Binder changes against a yeast DNA methyltransferase

The target is 6-O-methylguanine-DNA methyltransferase from Saccharomycetales.

Target sequence: MPSQESQAFYIAVYELCQTIPTGRVTTYGHIALLAGAPANSRQVGTALKTLTTNPNHEFNTSNVPWWRVISSQGKVSLRGKDEMRQQQEKLEQEGVEVTQNGLDKYNIKLSEFGWFEGDEE

Starting minibinder sequence: MKKTVEQQREKLSRLRELVKNANGIALKHLLGMARALQFRNKRYAEEARKEGDKEAERILSKEFKSFLKGLEKEIKRKLKEAAQ

Computed backbone of the complex, before any changes:
């Protein structure tokens, strides 16, 4: 059974991810900070990888914009090539420029597309 | 906006229930969730205003806004108690 802390963490990660505006990206570390667990950026990645594809679940790969979360260095995470292509495609559909700088190296300019504030007016 | 308002109401209810029995670690995460819902609530209120949906705008900008601010204050109070 997931602990109360783990359940709250996963829900917080998914809710916070859903606040990232279309056409913007943020980092695993920033989501971890906003979720009250700044040391847990790896666990943010795990939470996003745990998303089901089943659209009947409240949080799923269609309604949680996992593709908008990247590394602090502005790199698309190293995954299987199909997952990297999906992330690149979704970001480009939103107008985010994804630059290939090598065989398996994709970069996004965080200075241009980064979103690092959860509730700024 | 009727469907959006009902979905937001469900999320607010769930947050309230989670806060009732949360320990200090969970409360830190729930504070993050409360702030995320406040951000989305502000966007929904702006959308309702642009669409001319005055009833949805009123609910979002008054009722739900006040509920979320009160719940954030409760979470912060419980966090302070848990630290003592």
């Amino acid at each position: 059974m997931p602990s109360q802390e783990s359940q709250a963490f996963y829900i917080a990660v998914y809710e916070l991810c859903q606040t990232i505006p279309t056409g913007r990206v943020t980092t695993y570390g920033h989501i971890a900070l906003l979720a009250g667990a700044p040391a847990n950026s790896r666990q943010v990645g795990t939470a996003l990888k745990t998303l089901t594809t089943n659209p009947n679940h409240e949080f799923n790969t269609s309604n949680v914009p996992w593709w908008r979360v990247i590394s602090s260095q502005g790199k698309v995470s190293l995954r299987g090539k199909d997952e990297m292509r999906q992330q690149q495609e979704k970001l480009e559909q939103e107008g985010v420029e994804v630059t290939q700088n090598g065989l398996d190296k994709y970069n996004i300019k965080l200075s241009e597309f980064g979103w690092f504030e959860g509730d700024e007016e | 906006m009727k469907k959006t308002v009902e979905q937001q109401r469900e999320k607010l209810s769930r947050l309230r229930e989670l806060v009732k029995n949360a320990n200090g670690i969970a409360l830190k995460h729930l504070l993050g969730m409360a702030r995320a819902l406040q951000f989305r609530n502000k966007r929904y209120a702006e959308e309702a205003r642009k669409e001319g949906d005055k009833e949805a705008e009123r609910i979002l900008s008054k009722e739900f806004k006040s509920f979320l601010k009160g719940l954030e204050k409760e979470i912060k109070r419980k966090l302070k108690e848990a630290a003592q």

None of these binders was made or assayed, so every structure and every effect on binding is a computed prediction.

What follows from M33H in the binder's second helix, where methionine lies against target I11, A12 and E15?

Prediction: The change is predicted to boost binding, and this mutant becomes the baseline. Histidine touches the same residues. Binder N23 adds a hydrogen bond to target Q4, while binder R14 loses its salt bridge to target E15, so the contacts offer no clear reason for the gain.

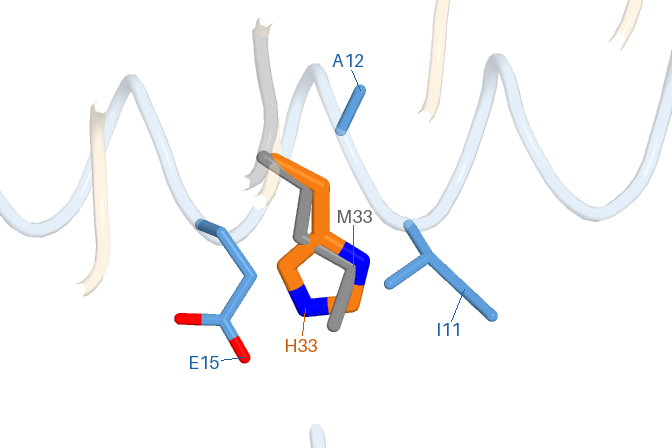
M33H beside target I11, A12 and E15, with the old side chain gray, the new one orange and target residues blue. Only one of the repeated predictions is pictured each time, with dashes for its possible hydrogen bonds; a bond that most other predictions lack is treated as absent in the text.

How do K11R, N23E and H29N fare together? In the binder's first helix, K11 pairs with target E15. Its loop residue N23 hydrogen-bonds to target Q4 and E5, and its second-helix H29 touches target E5, A8 and F9 and bonds to the A35 backbone.

Prediction: A large predicted loss results, with no reliable bound structure. The new glutamate may repel target E5, but any of the changes could be responsible.

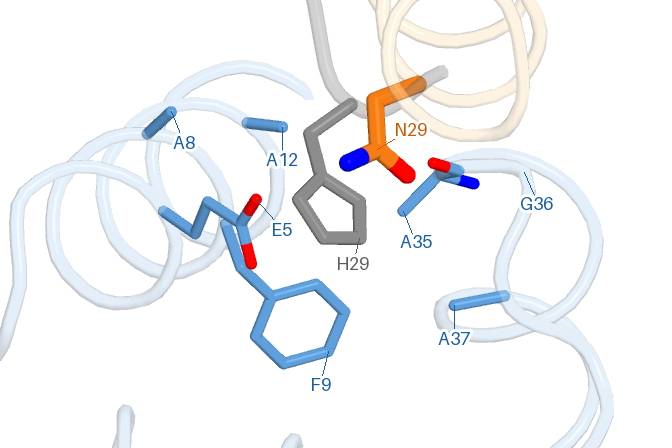
H29N with target E5, A8, F9 and A35.

Binder K28, in the second helix, only grazes target A35 and G36. What does K28T do?

Prediction: It is expected to reduce affinity sharply. Threonine settles against target G36, but the binder shifts, and its K11 and N23 lose their bonds to target E15 and Q4. Those losses probably outweigh new contacts, such as binder F39 with target L34.

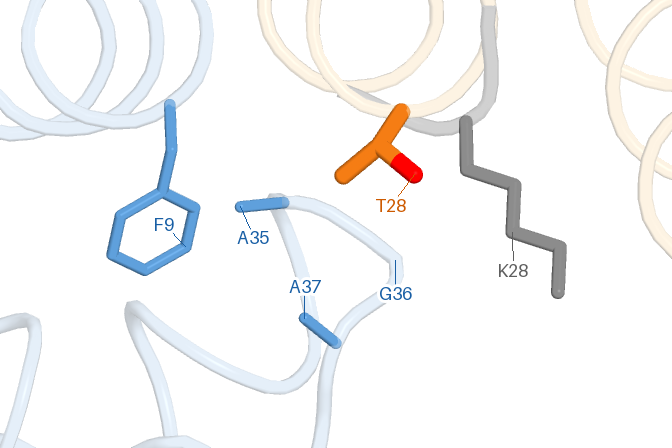
K28T near target A35 and G36.

What about K28R, which keeps the positive charge near target A35 and G36?

Prediction: This is predicted to diminish binding greatly. Arginine makes the same faint contact, yet the binder moves and loses those same bonds to target E15 and Q4. The local contacts do not explain why.

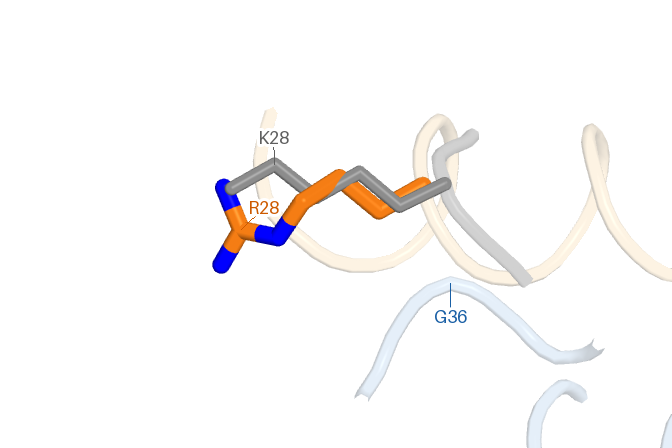
K28R near target G36.

Suppose the second helix receives A26S, G32E and F39Y. Binder A26 rests on target Q4, G32 skims target L16 and L34, and F39 leans on target T19. What happens?

Prediction: Expected affinity falls steeply, and no dependable binding mode emerges. A charged glutamate may suit the target's leucines poorly, though its effect cannot be separated from the others.

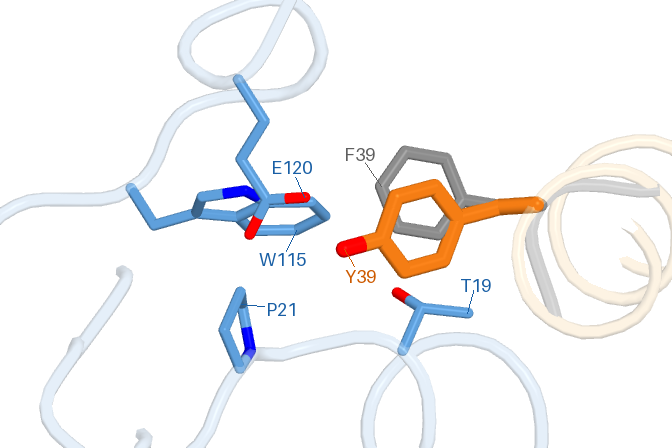
F39Y, laid onto the baseline's pose, with target T19, P21 and W115.

Binder R14, in the first helix, forms a salt bridge with target E58, and N23 bonds to target Q4 and E5. What is the effect of R14H with N23K?

Prediction: The pair brings a large predicted loss. Neither new residue keeps a stable contact, and the binder shifts, bringing its R35 to target L33 and L34. Giving up polar anchors in separate places is a plausible cause.

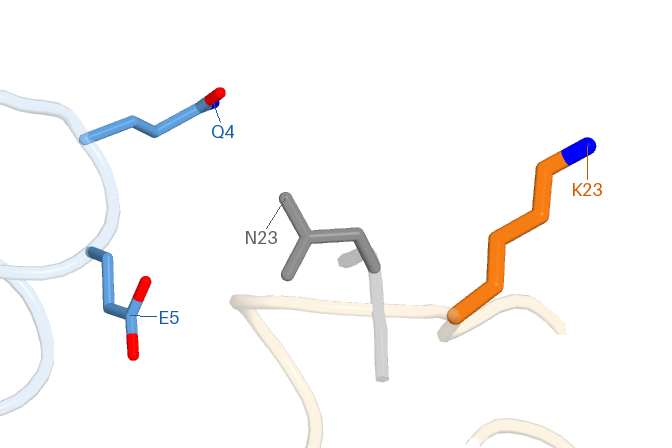
N23K with target Q4 and E5.

How does the binder respond to A26E alone, where alanine sits against target Q4?

Prediction: Binding is predicted to diminish severely, leaving no trustworthy model of the complex. The space probably suits a small side chain, and glutamate also brings negative charge near target E5.

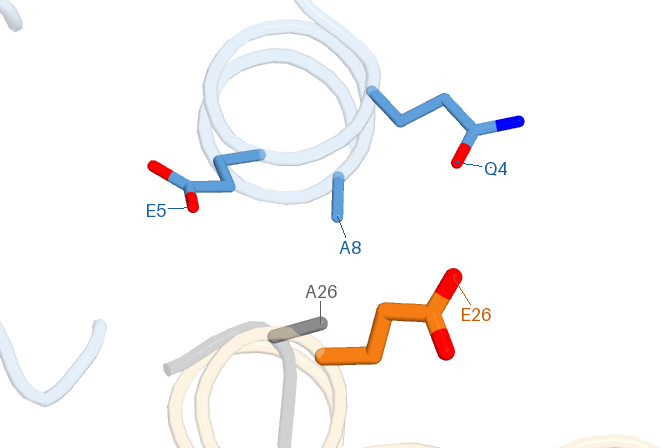
A26E with target Q4, E5 and A8.

What if K11L and K28M replace the binder lysines that pair with target E15 and brush target A35 and G36, respectively?

Prediction: The predicted loss is large. Leucine finds no lasting partner, methionine just reaches target A35, and the displaced binder loses bonds to target E58 and Q4. Removing positive charge opposite an acidic patch likely contributes.

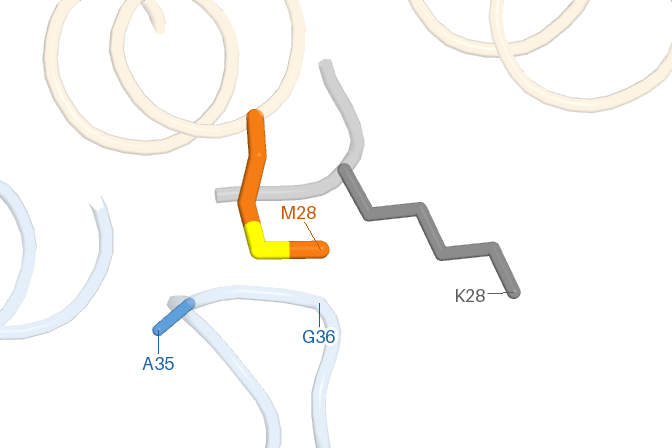
K28M near target A35 and G36.

Binder L18, in the first helix, has no regular target contact, whereas H29 touches target E5, A8 and F9 and bonds to the A35 backbone. What comes of L18I with H29V?

Prediction: This mutant is expected to reduce affinity greatly and has no well-defined docking position. Valine cannot supply histidine's hydrogen bond, a possible cause, though L18I may also matter.

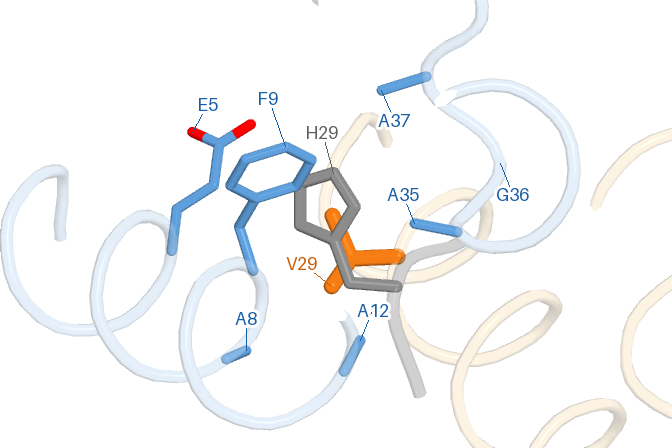
H29V with target E5, A8, F9 and A35.

What happens when G24A accompanies K28R? Binder G24, at the start of the second helix, makes no consistent target contact, and K28 lightly touches target A35 and G36.

Prediction: The result is a predicted gain, and both changes join M33H in the baseline. Contacts stay essentially the same. Since K28R alone fared badly, G24A makes the difference in this setting, perhaps because alanine stabilizes a helix better than glycine. G24A is not tried alone.

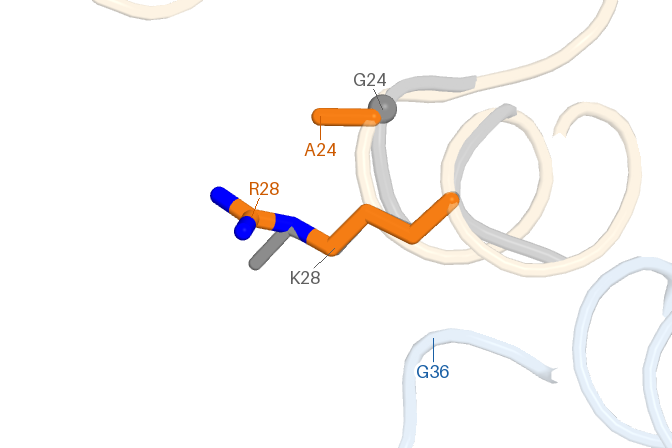
G24A and K28R with target G36.

Binder A36, in the second helix, nestles against target E15 and L16. What does A36S do?

Prediction: It is predicted to diminish binding substantially. Serine keeps both neighbors and adds a hydrogen bond to the target's E15 backbone. That bond may not repay the cost of placing a polar group against nonpolar L16.

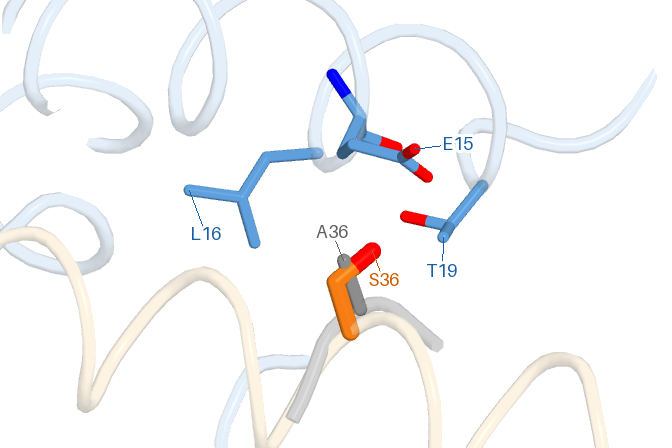
A36S with target E15, L16 and T19.

How do R14Q, L18Q and A22K work in combination? In this baseline, binder R14 pairs with target E58, while L18 and the loop residue A22 graze target Q7 and Q4, respectively.

Prediction: A large loss is predicted. None of the new side chains holds a contact, the binder shifts, and its N21 and N23 lose backbone hydrogen bonds to target Q4. The missing charge at binder position 14 is one possible cause.

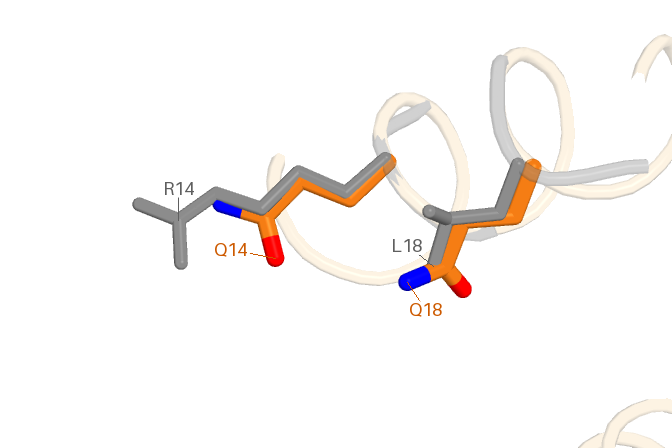
R14Q and L18Q, with the old binder laid onto the new pose and no target residue near enough to draw.

Consider K11I, L30M and A36Q. Binder K11 pairs with target E15, second-helix L30 touches target A8, and A36 meets target E15 and L16. Which way does binding move?

Prediction: The set is expected to reduce affinity markedly. Isoleucine touches target E15 without a salt bridge, methionine keeps A8, and glutamine keeps only L16. Binder F39 also leaves target T19, hinting that the bulkier glutamine may push the helix away.

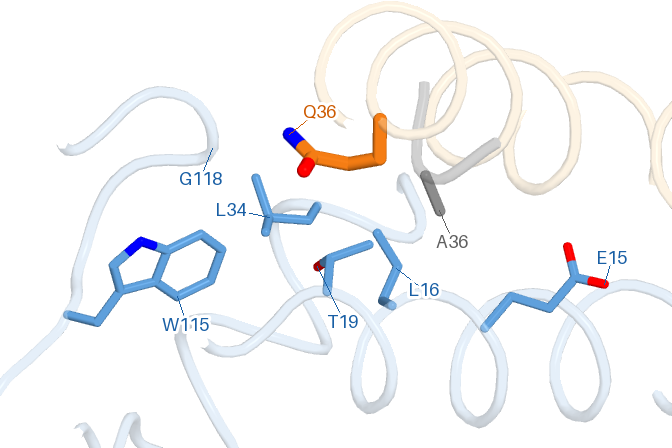
A36Q with target E15, L16, T19 and L34.

Binder H29 lies on target A8 and F9 and bonds to the A35 backbone, while R43, farther along the second helix, bonds to the target's T19 backbone. What follows from H29M with R43Q?

Prediction: There is a large predicted loss and no credible bound arrangement. Methionine cannot replace histidine's hydrogen bond, which may matter, but this mutant does not separate the changes.

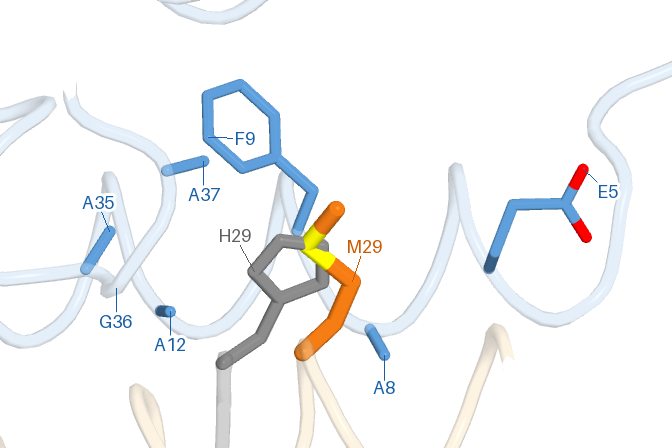
H29M with target E5, A8, F9 and A35.

What do R14K, H33M and F39V do together? Binder R14 pairs with target E58, H33 covers target I11, A12 and E15, and F39 touches target T19.

Prediction: They are expected to enhance affinity, and all enter the baseline, undoing M33H. Lysine keeps the salt bridge, and methionine and valine keep their predecessors' partners. Each preserves the needed kind of contact, but the contacts do not explain the gain, and no single change can be credited.

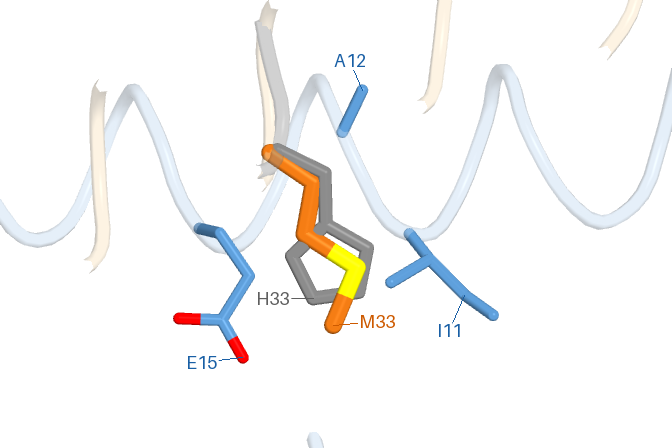
H33M with target I11, A12 and E15.

What is the outcome of R28S, A36E and K69F? Binder R28 skims target A35 and G36, A36 fits against target E15 and L16, and third-helix K69 has no persistent target contact.

Prediction: Binding is predicted to diminish drastically, with no reliable placement on the target. Glutamate could crowd target L16 and repel E15, although the other changes may share the blame.

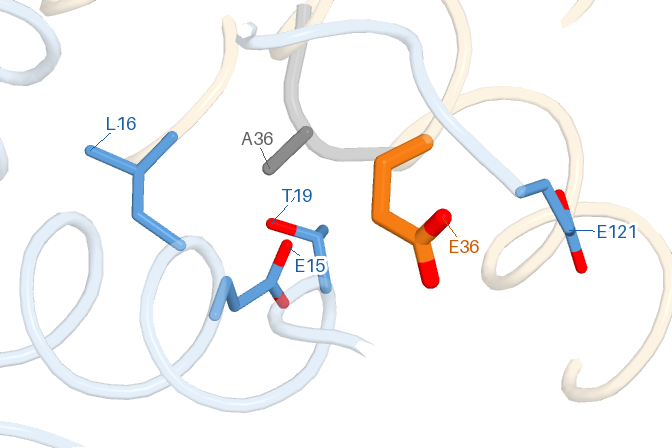
A36E with target E15, L16 and T19.

Binder K11 now forms salt bridges with target E15 and E58, K14 pairs with E58, and H29 meets target A8, F9 and the A35 backbone. How do K11H, K14H and H29Y fare?

Prediction: They give a large predicted loss. Binder H11 hydrogen-bonds to both glutamates, but H14 loses contact. Tyrosine spreads over target E5, A8, F9 and A37 without the backbone bond. Mostly neutral histidines probably replace lysines poorly, and wider aromatic contact evidently does not compensate.

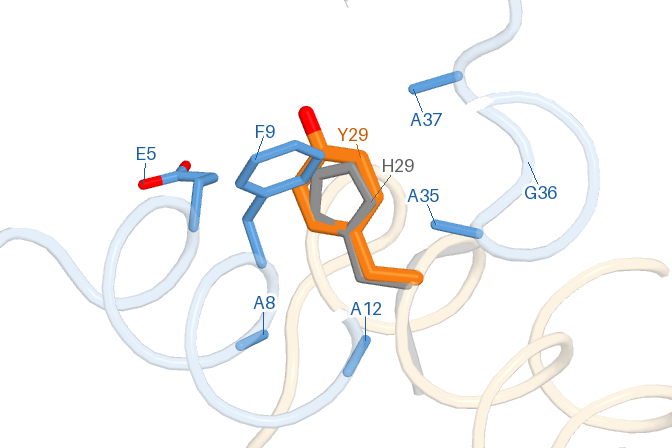
H29Y with target E5, A8, F9, A35 and A37.

What does N23F do in the binder loop, where asparagine touches and hydrogen-bonds to target Q4 and E5?

Prediction: It is expected to reduce affinity heavily, and the binder finds no convincing pose. A bulky ring unable to make asparagine's side-chain bonds probably suits this polar spot badly.

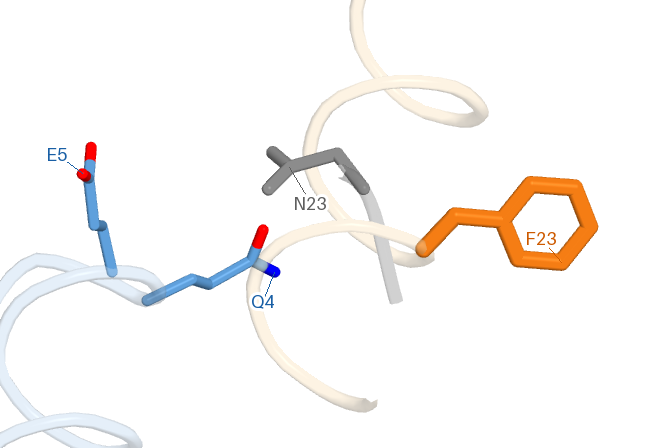
N23F with target Q4 and E5.

What about R43S, at the binder arginine that hydrogen-bonds to the target's T19 backbone?

Prediction: Predicted binding is essentially unchanged, and the baseline stays. Serine makes no sustained contact, so the arginine's bond appears dispensable. This also suggests that H29M drove the loss seen when it was paired with R43Q.

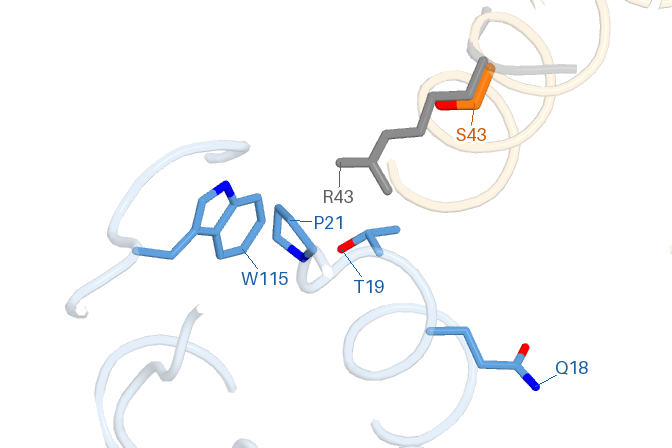
R43S with target Q18, T19 and P21.

The best design overall carries R14K, G24A, K28R and F39V. It has a confidently modelled interface and a large predicted gain over the start.

Final sequence: MKKTVEQQREKLSKLRELVKNANAIALRHLLGMARALQVRNKRYAEEARKEGDKEAERILSKEFKSFLKGLEKEIKRKLKEAAQ

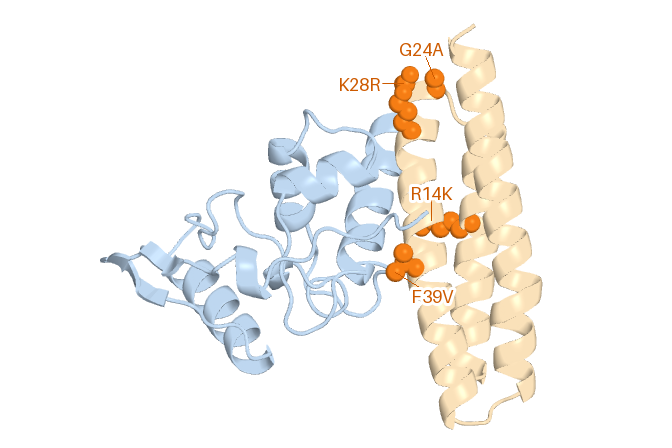
The final complex, with the target pale blue, the binder pale orange and side chains that differ from the start as orange spheres.

The predictions favor a binder that lays its second helix along the target's helical stretch from Q4 to T19, with positive charges facing the acidic residues. Binder K11 and lysine or arginine at 14 engage target E15 and E58. Binder R40, never varied, also pairs with target E15 and bonds to Q18.

Toward target Q4 and E5, the predictions favor the binder's N21 backbone bond, a compact hydrogen-bonding asparagine at 23 and a small alanine at 26. Histidine is preferred at binder position 29, where it combines contact with target A8 and F9 and a bond to the A35 backbone, though its replacements always came with other changes. Binder L30, methionine or histidine at 33, a small nonpolar alanine at 36, and valine or phenylalanine at 39 cover the target from A8 to T19. Binder position 43 appears flexible in its requirements, while arginine at 28 is favored only alongside alanine at 24.

The predictions argue against removing the positive charges at binder positions 11 and 14, placing acidic side chains near target E5 or E15, and putting bulky residues at binder positions 23 and 26 or polar ones at 36.